# Fitting a helical minibinder to a cupin surface

A surface that mixes exposed hydrophobic side chains with backbone polar groups and acidic loops poses an awkward chemical problem. A binder must cover the greasy patches without leaving the neighbouring polar atoms cut off from water and short of partners. Here that surface belonged to a cupin-superfamily mannose-6-phosphate isomerase from Chloroflexota, and the binder was a helical protein of 92 residues. Every structure and binding outcome below was computed, and none was measured.

Target sequence: MSAYEESKIISKPWGQEQILVLGDRYVIKILTIFAGQGTSVQYHAYKDESVSLLSGEGTVLIYEDINVEPERIKLSHNNWVRLVPGRIHRMESNSGCQILEVSTPELDDVIRLVDPYSR

Starting binder: NIAEEIIKIAEALMKLIEVVGEEKLYKYTENIVKKLEKGEDDIDYEPILRVLINHVSFVAIELKEMGGGFEEELEEAEKLKKELRKLLKEVQ

Predicted structure:
Amino acid sequence: MSAYEESKIISKPWGQEQILVLGDRYVIKILTIFAGQGTSVQYHAYKDESVSLLSGEGTVLIYEDINVEPERIKLSHNNWVRLVPGRIHRMESNSGCQILEVSTPELDDVIRLVDPYSR
Amino acid sequence: NIAEEIIKIAEALMKLIEVVGEEKLYKYTENIVKKLEKGEDDIDYEPILRVLINHVSFVAIELKEMGGGFEEELEEAEKLKKELRKLLKEVQ
């Protein structure tokens, strides 16, 4: 029997998400962030995820609190950043990037504190 | 007991979440209350407190965007955030 699954691409104002694996216990995505763009400043109530650089240049911003200046972590191919529930974060790129994301399966668990696109 | 303190704060937060009309945050906060009411011994309170603090920050931002007339709710949100931060320091 085939284990093949077609990927799904979801457009975002900052780029796109490509869902490569949608399982009951985990999800694998590629995030494409266009040059000069970034995600919202957001956190998760349940979703536990890790991200790493697949290509290009990207930075993860980690906020201890929304009102405090974030720590900036430059991504590389071999460093993974864990985004546990309650960890406020934003991902951005100056020149464009692709980010590999592995997470638990709570697809709609995103709470946006600051949304530059006013969604 | 810290679980009882968190439950009181979370229930007060749920009333504020109703004011801003955020059903998803209400459900997430309700689930925290249910988890704590079970009385389990090995709960890691730090991530629970961080999520609740962030929910309060979300509600405060929403109240400010709704315009005037929510000064009492904003004052309550600031109180709840202070209480949660105090508990967070105690468990760190």
């Amino acid at each position: 029997m085939s284990a093949y699954e077609e990927s799904k691409i979801i457009s975002k104002p900052w780029g796109q998400e490509q869902i490569l694996v949608l399982g009951d216990r985990y999800v694998i995505k590629i995030l494409t962030i266009f040059a000069g763009q970034g995600t919202s400043v957001q956190y998760h109530a349940y979703k536990d995820e890790s991200v790493s650089l697949l290509s290009g240049e990207g930075t993860v911003l980690i906020y201890e609190d929304i009102n405090v200046e974030p720590e900036r972590i430059k991504l590389s191919h071999n460093n993974w950043v864990r985004l546990v529930p309650g960890r406020i974060h934003r991902m951005e790129s100056n020149s464009g990037c692709q980010i590999l994301e592995v997470s638990t399966p709570e697809l709609d668990d995103v709470i946006r504190l600051v949304d530059p696109y006013s969604r | 007991n810290i679980a009882e303190e968190i439950i009181k704060i979370a229930e007060a937060l749920m009333k504020l979440i109703e004011v801003v009309g955020e059903e998803k945050l209400y459900k997430y906060t309700e689930n925290i209350v249910k988890k704590l009411e079970k009385g389990e011994d090995d709960i890691d309170y730090e991530p629970i407190l961080r999520v609740l603090i962030n929910h309060v920050s979300f509600v405060a931002i929403e109240l400010k965007e709704m315009g005037g007339g929510f000064e009492e709710e904003l004052e309550e949100a600031e109180k709840l955030k202070k209480e949660l931060r105090k508990l967070l320091k105690e468990v760190q």

In the starting model, binder helix 2 lay against the target's Ala45, Tyr46 and Ile111. Helix 3 covered target residues including Tyr43, Pro85, Ile88 and Leu113, and basic residues on helices 3 and 4 paired with the target's Glu64 and Asp65. Each round made one substitution in the baseline, meaning the best binder so far.

## Round 1: L25Y

L25Y replaced a helix 2 leucine that rested on the target's Ile111. Afterwards, the binder was predicted to hold the target far more loosely than the baseline did. No reliable bound arrangement emerged, so the contacts offered no explanation, though tyrosine may have been too bulky.

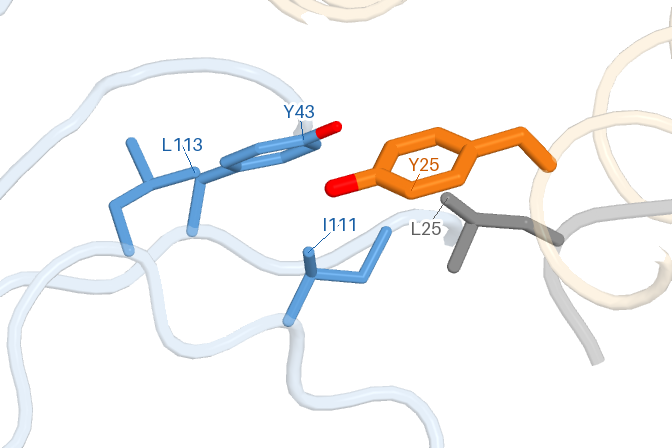
L25Y near target Tyr43, Ile111 and Leu113, with the old side chain in gray, the new one in orange and target residues in blue. These views use one predicted model apiece and draw its polar contacts as dashes; the text goes by what most predictions agree on, which may be fewer bonds.

## Round 2: Y28S

Y28S removed a helix 2 ring that lay against the target's Ala45, Tyr46 and Ile111. The change greatly decreased predicted affinity. The binder could not be placed with confidence, perhaps because serine offered so little packing surface.

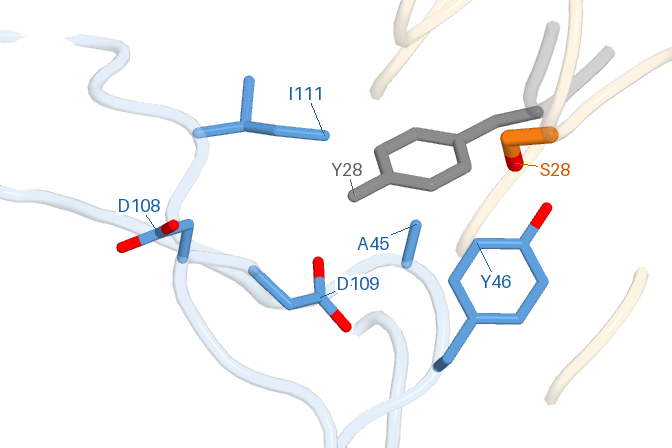
Y28S beside target Ala45, Tyr46 and Ile111.

## Round 3: N54E

N54E altered a helix 3 asparagine that nestled against the target's Tyr43 and Ile88 and hydrogen-bonded to Tyr43 and the Gly86 backbone. Relative to the baseline, it sharply lowered computed affinity. The binding geometry became uncertain, and a longer, charged side chain plausibly did not fit.

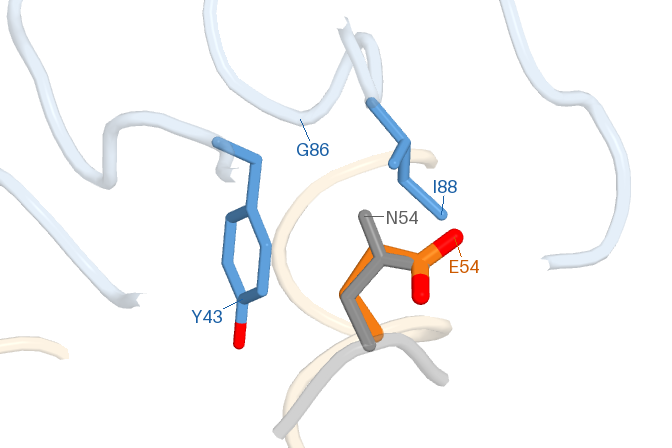
N54E with target Tyr43, Gly86 and Ile88.

## Round 4: Y28H

Y28H put a smaller, more polar ring where tyrosine met the target's Ala45, Tyr46 and Ile111. The binder was expected to hold on far more loosely. No dependable complex was found, suggesting that aromatic character alone was insufficient here.

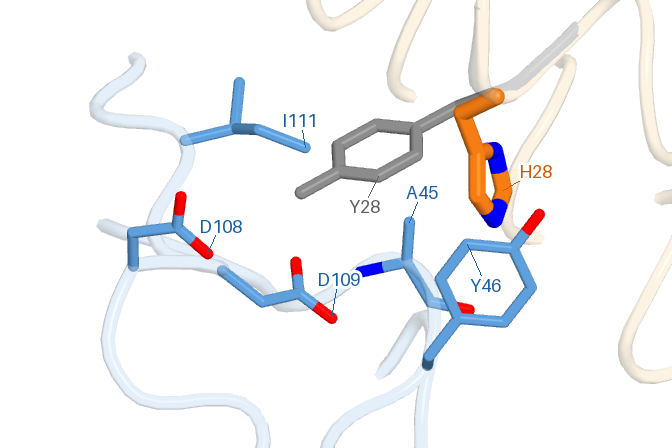
Y28H laid onto the earlier design's pose, near target Ala45, Tyr46 and Ile111.

## Round 5: N31D

N31D placed a charge on helix 2, where asparagine had hydrogen-bonded to the target's Tyr46. The change increased predicted affinity and was carried forward. Aspartate kept the bond and also packed against that tyrosine. A carboxylate is a strong acceptor for a phenolic hydroxyl, which may explain the gain.

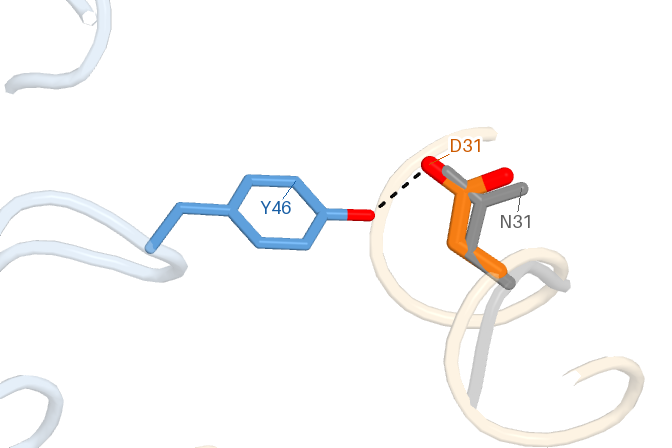
N31D beside target Tyr46.

## Round 6: S57W

S57W enlarged a helix 3 serine that only grazed the target's Ile66 and Leu113. Against the new baseline, it lowered modelled affinity. Tryptophan packed against both residues, but the salt bridge from binder Lys81 to target Asp65 disappeared. Accommodating the large ring may have disturbed the fit elsewhere.

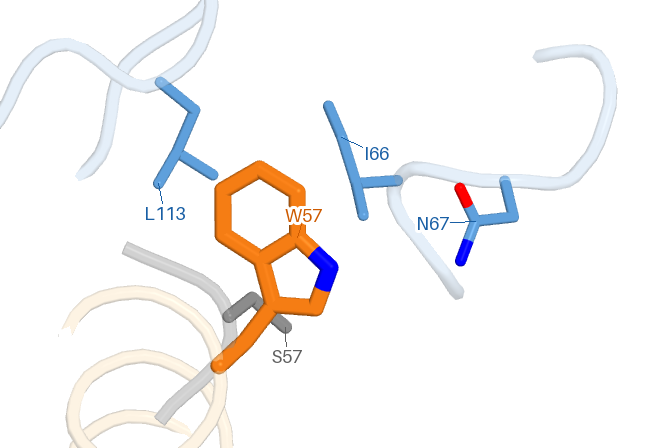
S57W with target Ile66, Asn67 and Leu113.

## Round 7: D31L

D31L exchanged the aspartate bonded to the target's Tyr46 for a nonpolar residue of similar shape. The binder's predicted hold became looser. Leucine, whose side chain cannot hydrogen-bond, made no lasting contact, suggesting that polarity mattered here. Binder Tyr28 also traded target Ile111 for Asp109, and binder Lys81 lost its salt bridge.

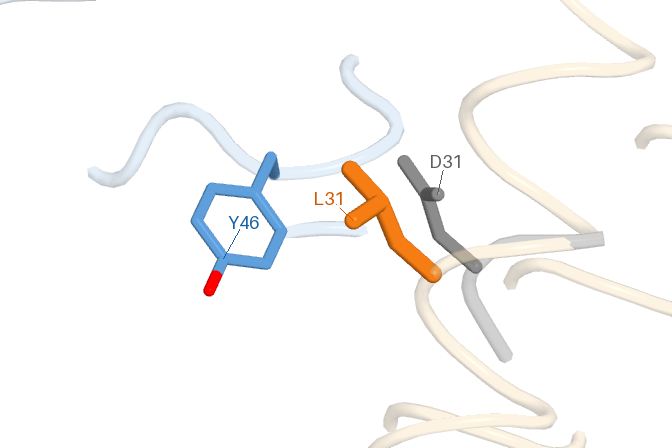
D31L beside target Tyr46.

## Round 8: I32R

I32R replaced a helix 2 isoleucine that had no consistent contact with the target. The change increased computed affinity and joined N31D in the baseline. Arginine hydrogen-bonded to the backbone of target Ala45 and lay against Tyr46, probably because its long chain could deliver hydrogen-bond donors to that loop. Binder Asp31 meanwhile lost its contacts with target Tyr46, a reminder that neighbouring substitutions need not simply add up.

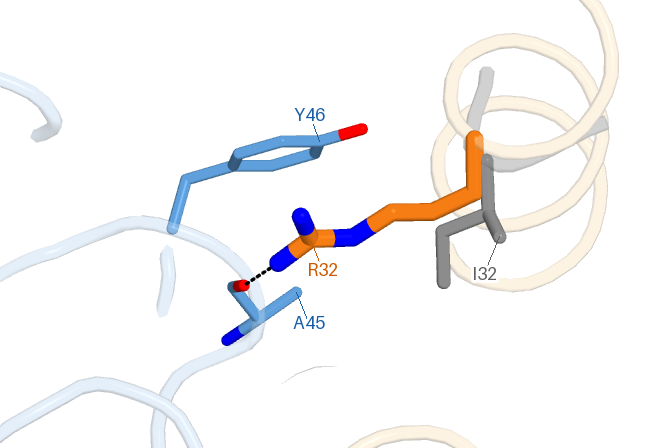
I32R with target Ala45 and Tyr46.

## Round 9: Y28S

Y28S was now applied to a baseline whose Tyr28 touched the target's Ala45, Tyr46 and Asp109 and bonded to Tyr46 through its own backbone. It greatly lowered predicted affinity. Serine retained only packing against Tyr46. Binder Asp31 regained its hydrogen bond, but binder Arg32 and Val51 stopped packing against target Tyr46 and Ala45, respectively. The ring apparently helped seat its neighbours.

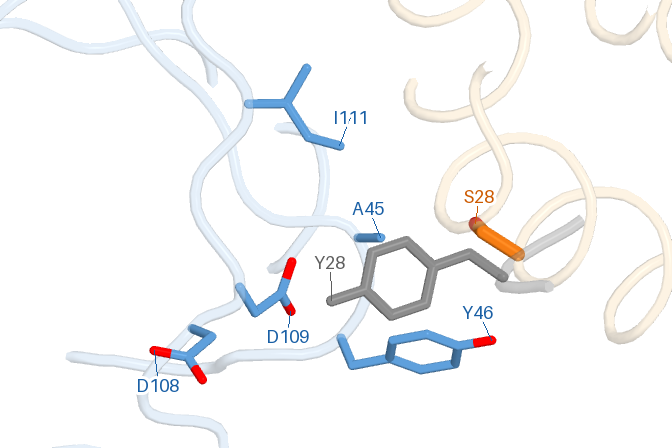
Y28S near target Ala45, Tyr46 and Asp109.

## Round 10: N54M

N54M lengthened the side chain that sat against the target's Tyr43 and Ile88 and bonded to the Gly86 backbone. The modelled binder held on far more loosely. Methionine touched all three residues but lost the Gly86 hydrogen bond. Either that loss or crowding could have been responsible.

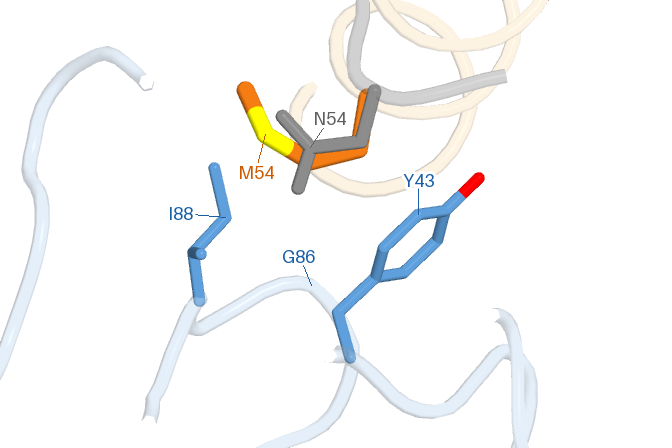
N54M with target Tyr43, Gly86 and Ile88.

## Round 11: N54A

N54A trimmed the same asparagine, with its bonds to target Tyr43 and Gly86, to a methyl side chain. Predicted affinity was essentially unaltered, and the baseline kept asparagine. Alanine packed against target Tyr43, Gly86 and Ile88 without either bond. Elsewhere, binder Asp31 bonded to target Tyr46, and binder Arg50 met the like-charged target Arg87. Since the asparagine's bonds seemed dispensable, excess length became the likelier explanation for the glutamate and methionine results.

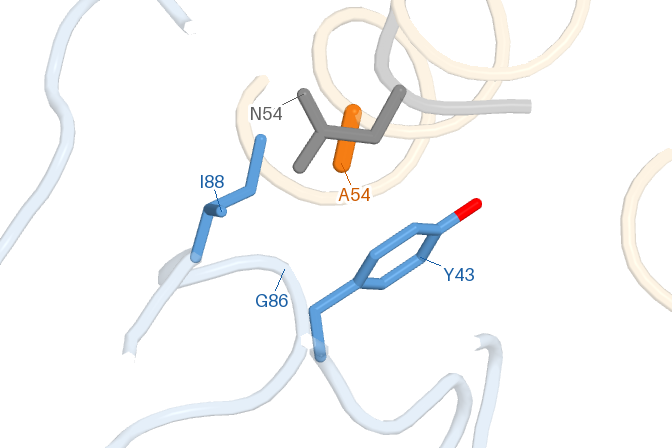
N54A with target Tyr43, Gly86 and Ile88.

## Round 12: F58Y

F58Y added a hydroxyl to the helix 3 ring covering the target's Ile111 and Leu113. Computed affinity stayed near baseline, and the substitution was not kept. Tyrosine made the same contacts, so its hydroxyl apparently contributed little.

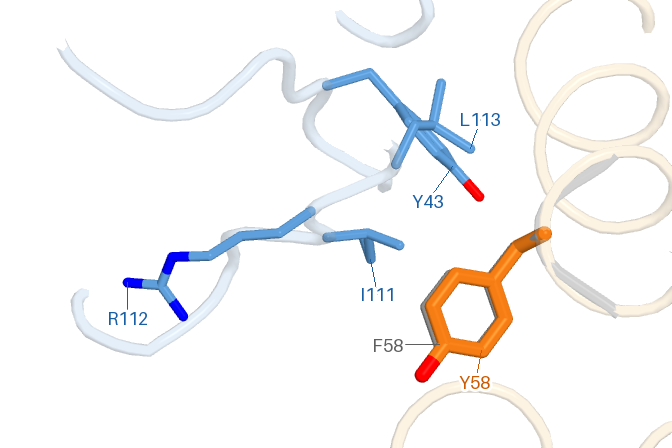
F58Y near target Tyr43, Ile111, Arg112 and Leu113.

## Round 13: Y28R

Y28R put a flexible cation in place of the ring touching the target's Ala45, Tyr46 and Asp109. The binder was predicted to grip far more loosely. No trustworthy placement emerged. Despite the acidic target residues nearby, charge seemingly could not substitute for tyrosine's shape.

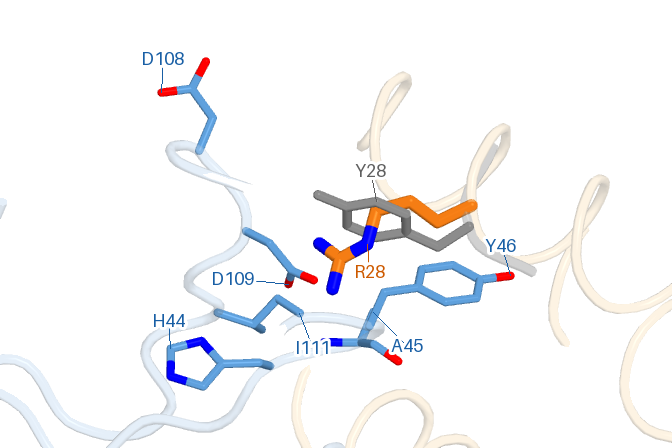
Y28R laid onto the earlier design's pose, near target Ala45, Tyr46, Asp108 and Asp109.

## Round 14: Y28Q

Y28Q offered a neutral amide to the same target patch of Ala45, Tyr46 and Asp109. The change greatly decreased expected affinity. Glutamine merely brushed the patch, binder Leu25 left target Ile111, and binder Lys81 lost its salt bridge. New contacts from binder Asp31, Arg32 and Phe58 apparently could not make up for the missing ring.

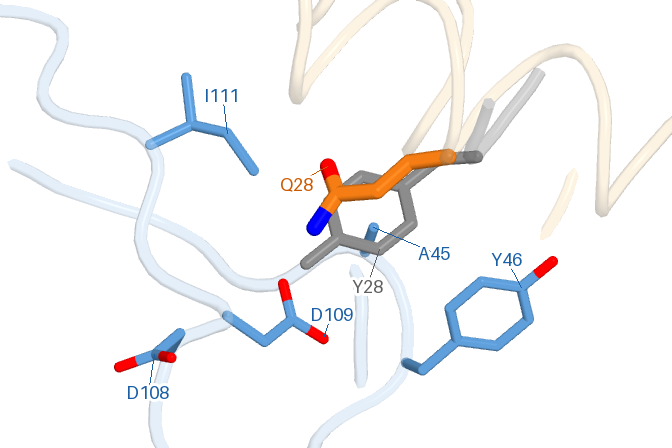
Y28Q beside target Ala45, Tyr46, Asp109 and Ile111.

## Round 15: R32W

R32W replaced the arginine that bonded to the target's Ala45 backbone and leaned on Tyr46. It lowered predicted affinity far below baseline. Tryptophan still touched Tyr46, and binder Phe58 gained contact with target Arg112, but the Ala45 bond was gone. Packing alone therefore seemed insufficient at this position.

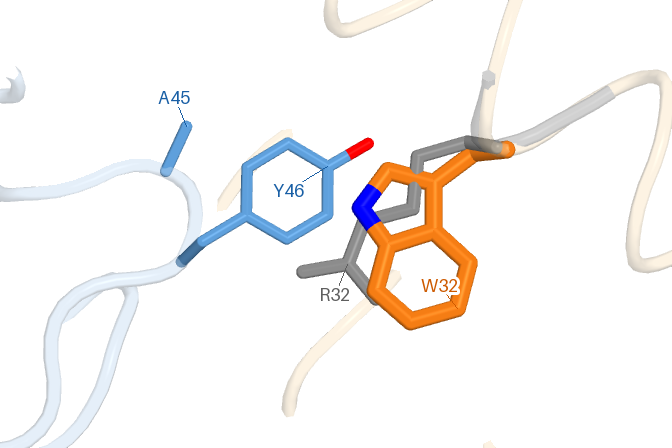
R32W with target Ala45 and Tyr46.

## Round 16: I61V

I61V shortened a helix 3 isoleucine that just reached the target's Leu113. The modelled binder held on more loosely. Valine made no persistent contact. That marginal hydrophobic touch may have mattered, although so small a difference explains the result poorly.

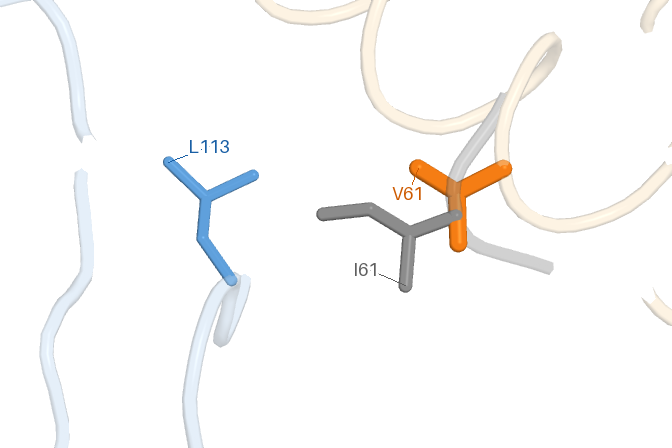
I61V near target Leu113.

## Round 17: V51I

V51I added one carbon to a helix 3 valine seated against the target's Ala45 and Pro85. The change decreased computed affinity. Isoleucine kept Pro85 but exchanged Ala45 for Gly86, suggesting that the larger side chain could not settle into the same space.

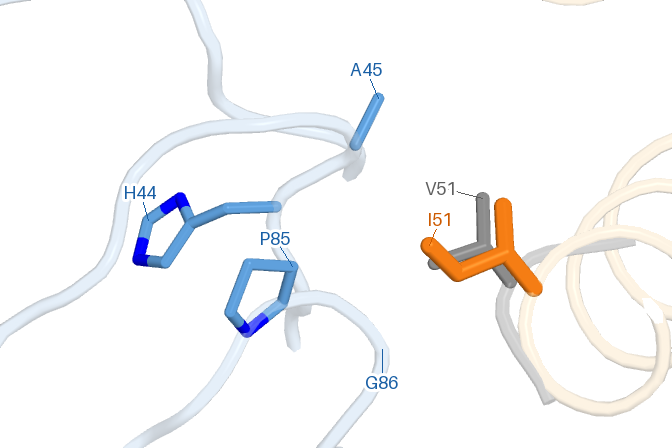
V51I with target His44, Ala45, Pro85 and Gly86.

## Round 18: R32D

R32D reversed the charge of the residue engaging the target's Ala45 backbone and Tyr46. Compared with the baseline, it sharply lowered predicted affinity. Aspartate scarcely reached Tyr46, and binder Lys81 lost its salt bridge, although binder Asp31 recovered its hydrogen bond. A short side chain without a donor presumably could not reproduce arginine's link to the backbone.

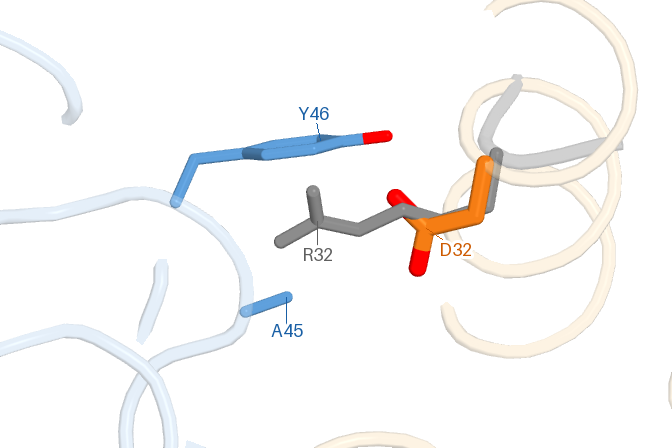
R32D with target Ala45 and Tyr46.

## Round 19: F58A

F58A removed the ring lying over the target's Ile111 and Leu113. The binder was predicted to hold on about as tightly as the baseline, which was retained. Alanine only skimmed target Tyr43 and Leu113. Binder Arg32 lost its hydrogen bond and Lys81 its salt bridge, while binder Asp31 bonded to target Tyr46. The contacts did not explain why these losses cost so little.

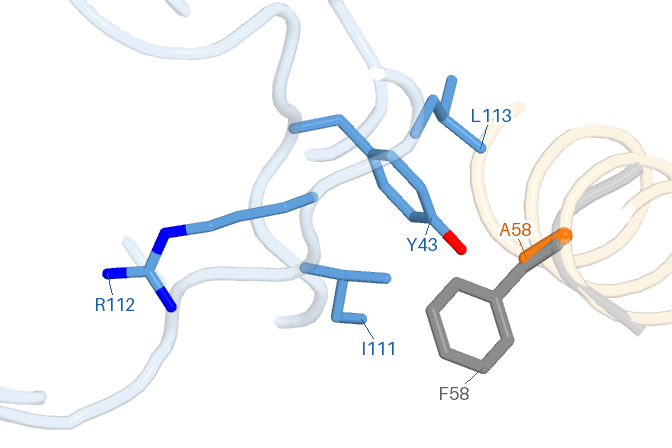
F58A near target Tyr43, Ile111, Arg112 and Leu113.

## The final design: N31D and I32R

The best design carried N31D and I32R. Its predicted binding was far better than that of the starting binder, and its interface was modelled with confidence.

Final binder: NIAEEIIKIAEALMKLIEVVGEEKLYKYTEDRVKKLEKGEDDIDYEPILRVLINHVSFVAIELKEMGGGFEEELEEAEKLKKELRKLLKEVQ

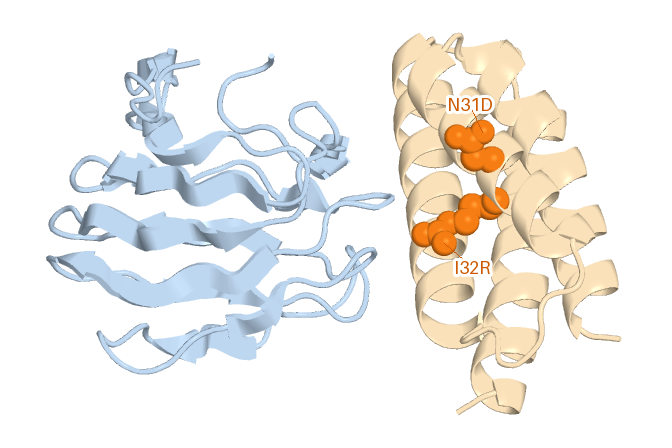
The whole final complex, with the target in pale blue, the binder in pale orange and the side chains changed by N31D and I32R as orange spheres.

## What this target wants from a binder

On binder helix 2, the predictions favored tyrosine at position 28 against the target's Ala45 and Tyr46, and arginine at 32 to reach the backbone of that loop. Serine, histidine, glutamine or arginine at 28 was very costly, as was exchanging Arg32 for tryptophan or aspartate. Leucine was strongly preferred to tyrosine at 25. Aspartate was favored at 31, although its contribution was never isolated once Arg32 was present.

On binder helix 3, the predictions favored compact residues: valine at 51, asparagine or alanine at 54, and serine over tryptophan at 57. Isoleucine did better than valine at 61, while position 58 accepted phenylalanine, tyrosine or alanine. Binder Lys24 and His55 supplied hydrogen bonds, and binder Arg50, Lys81 and Arg85 paired with the target's acidic loop, but none of these was tested by substitution.

Overall, the predictions favored preserving the tyrosine and arginine on helix 2 and avoiding extra bulk at binder positions 25, 51, 54 and 57, even where a larger side chain made new contacts.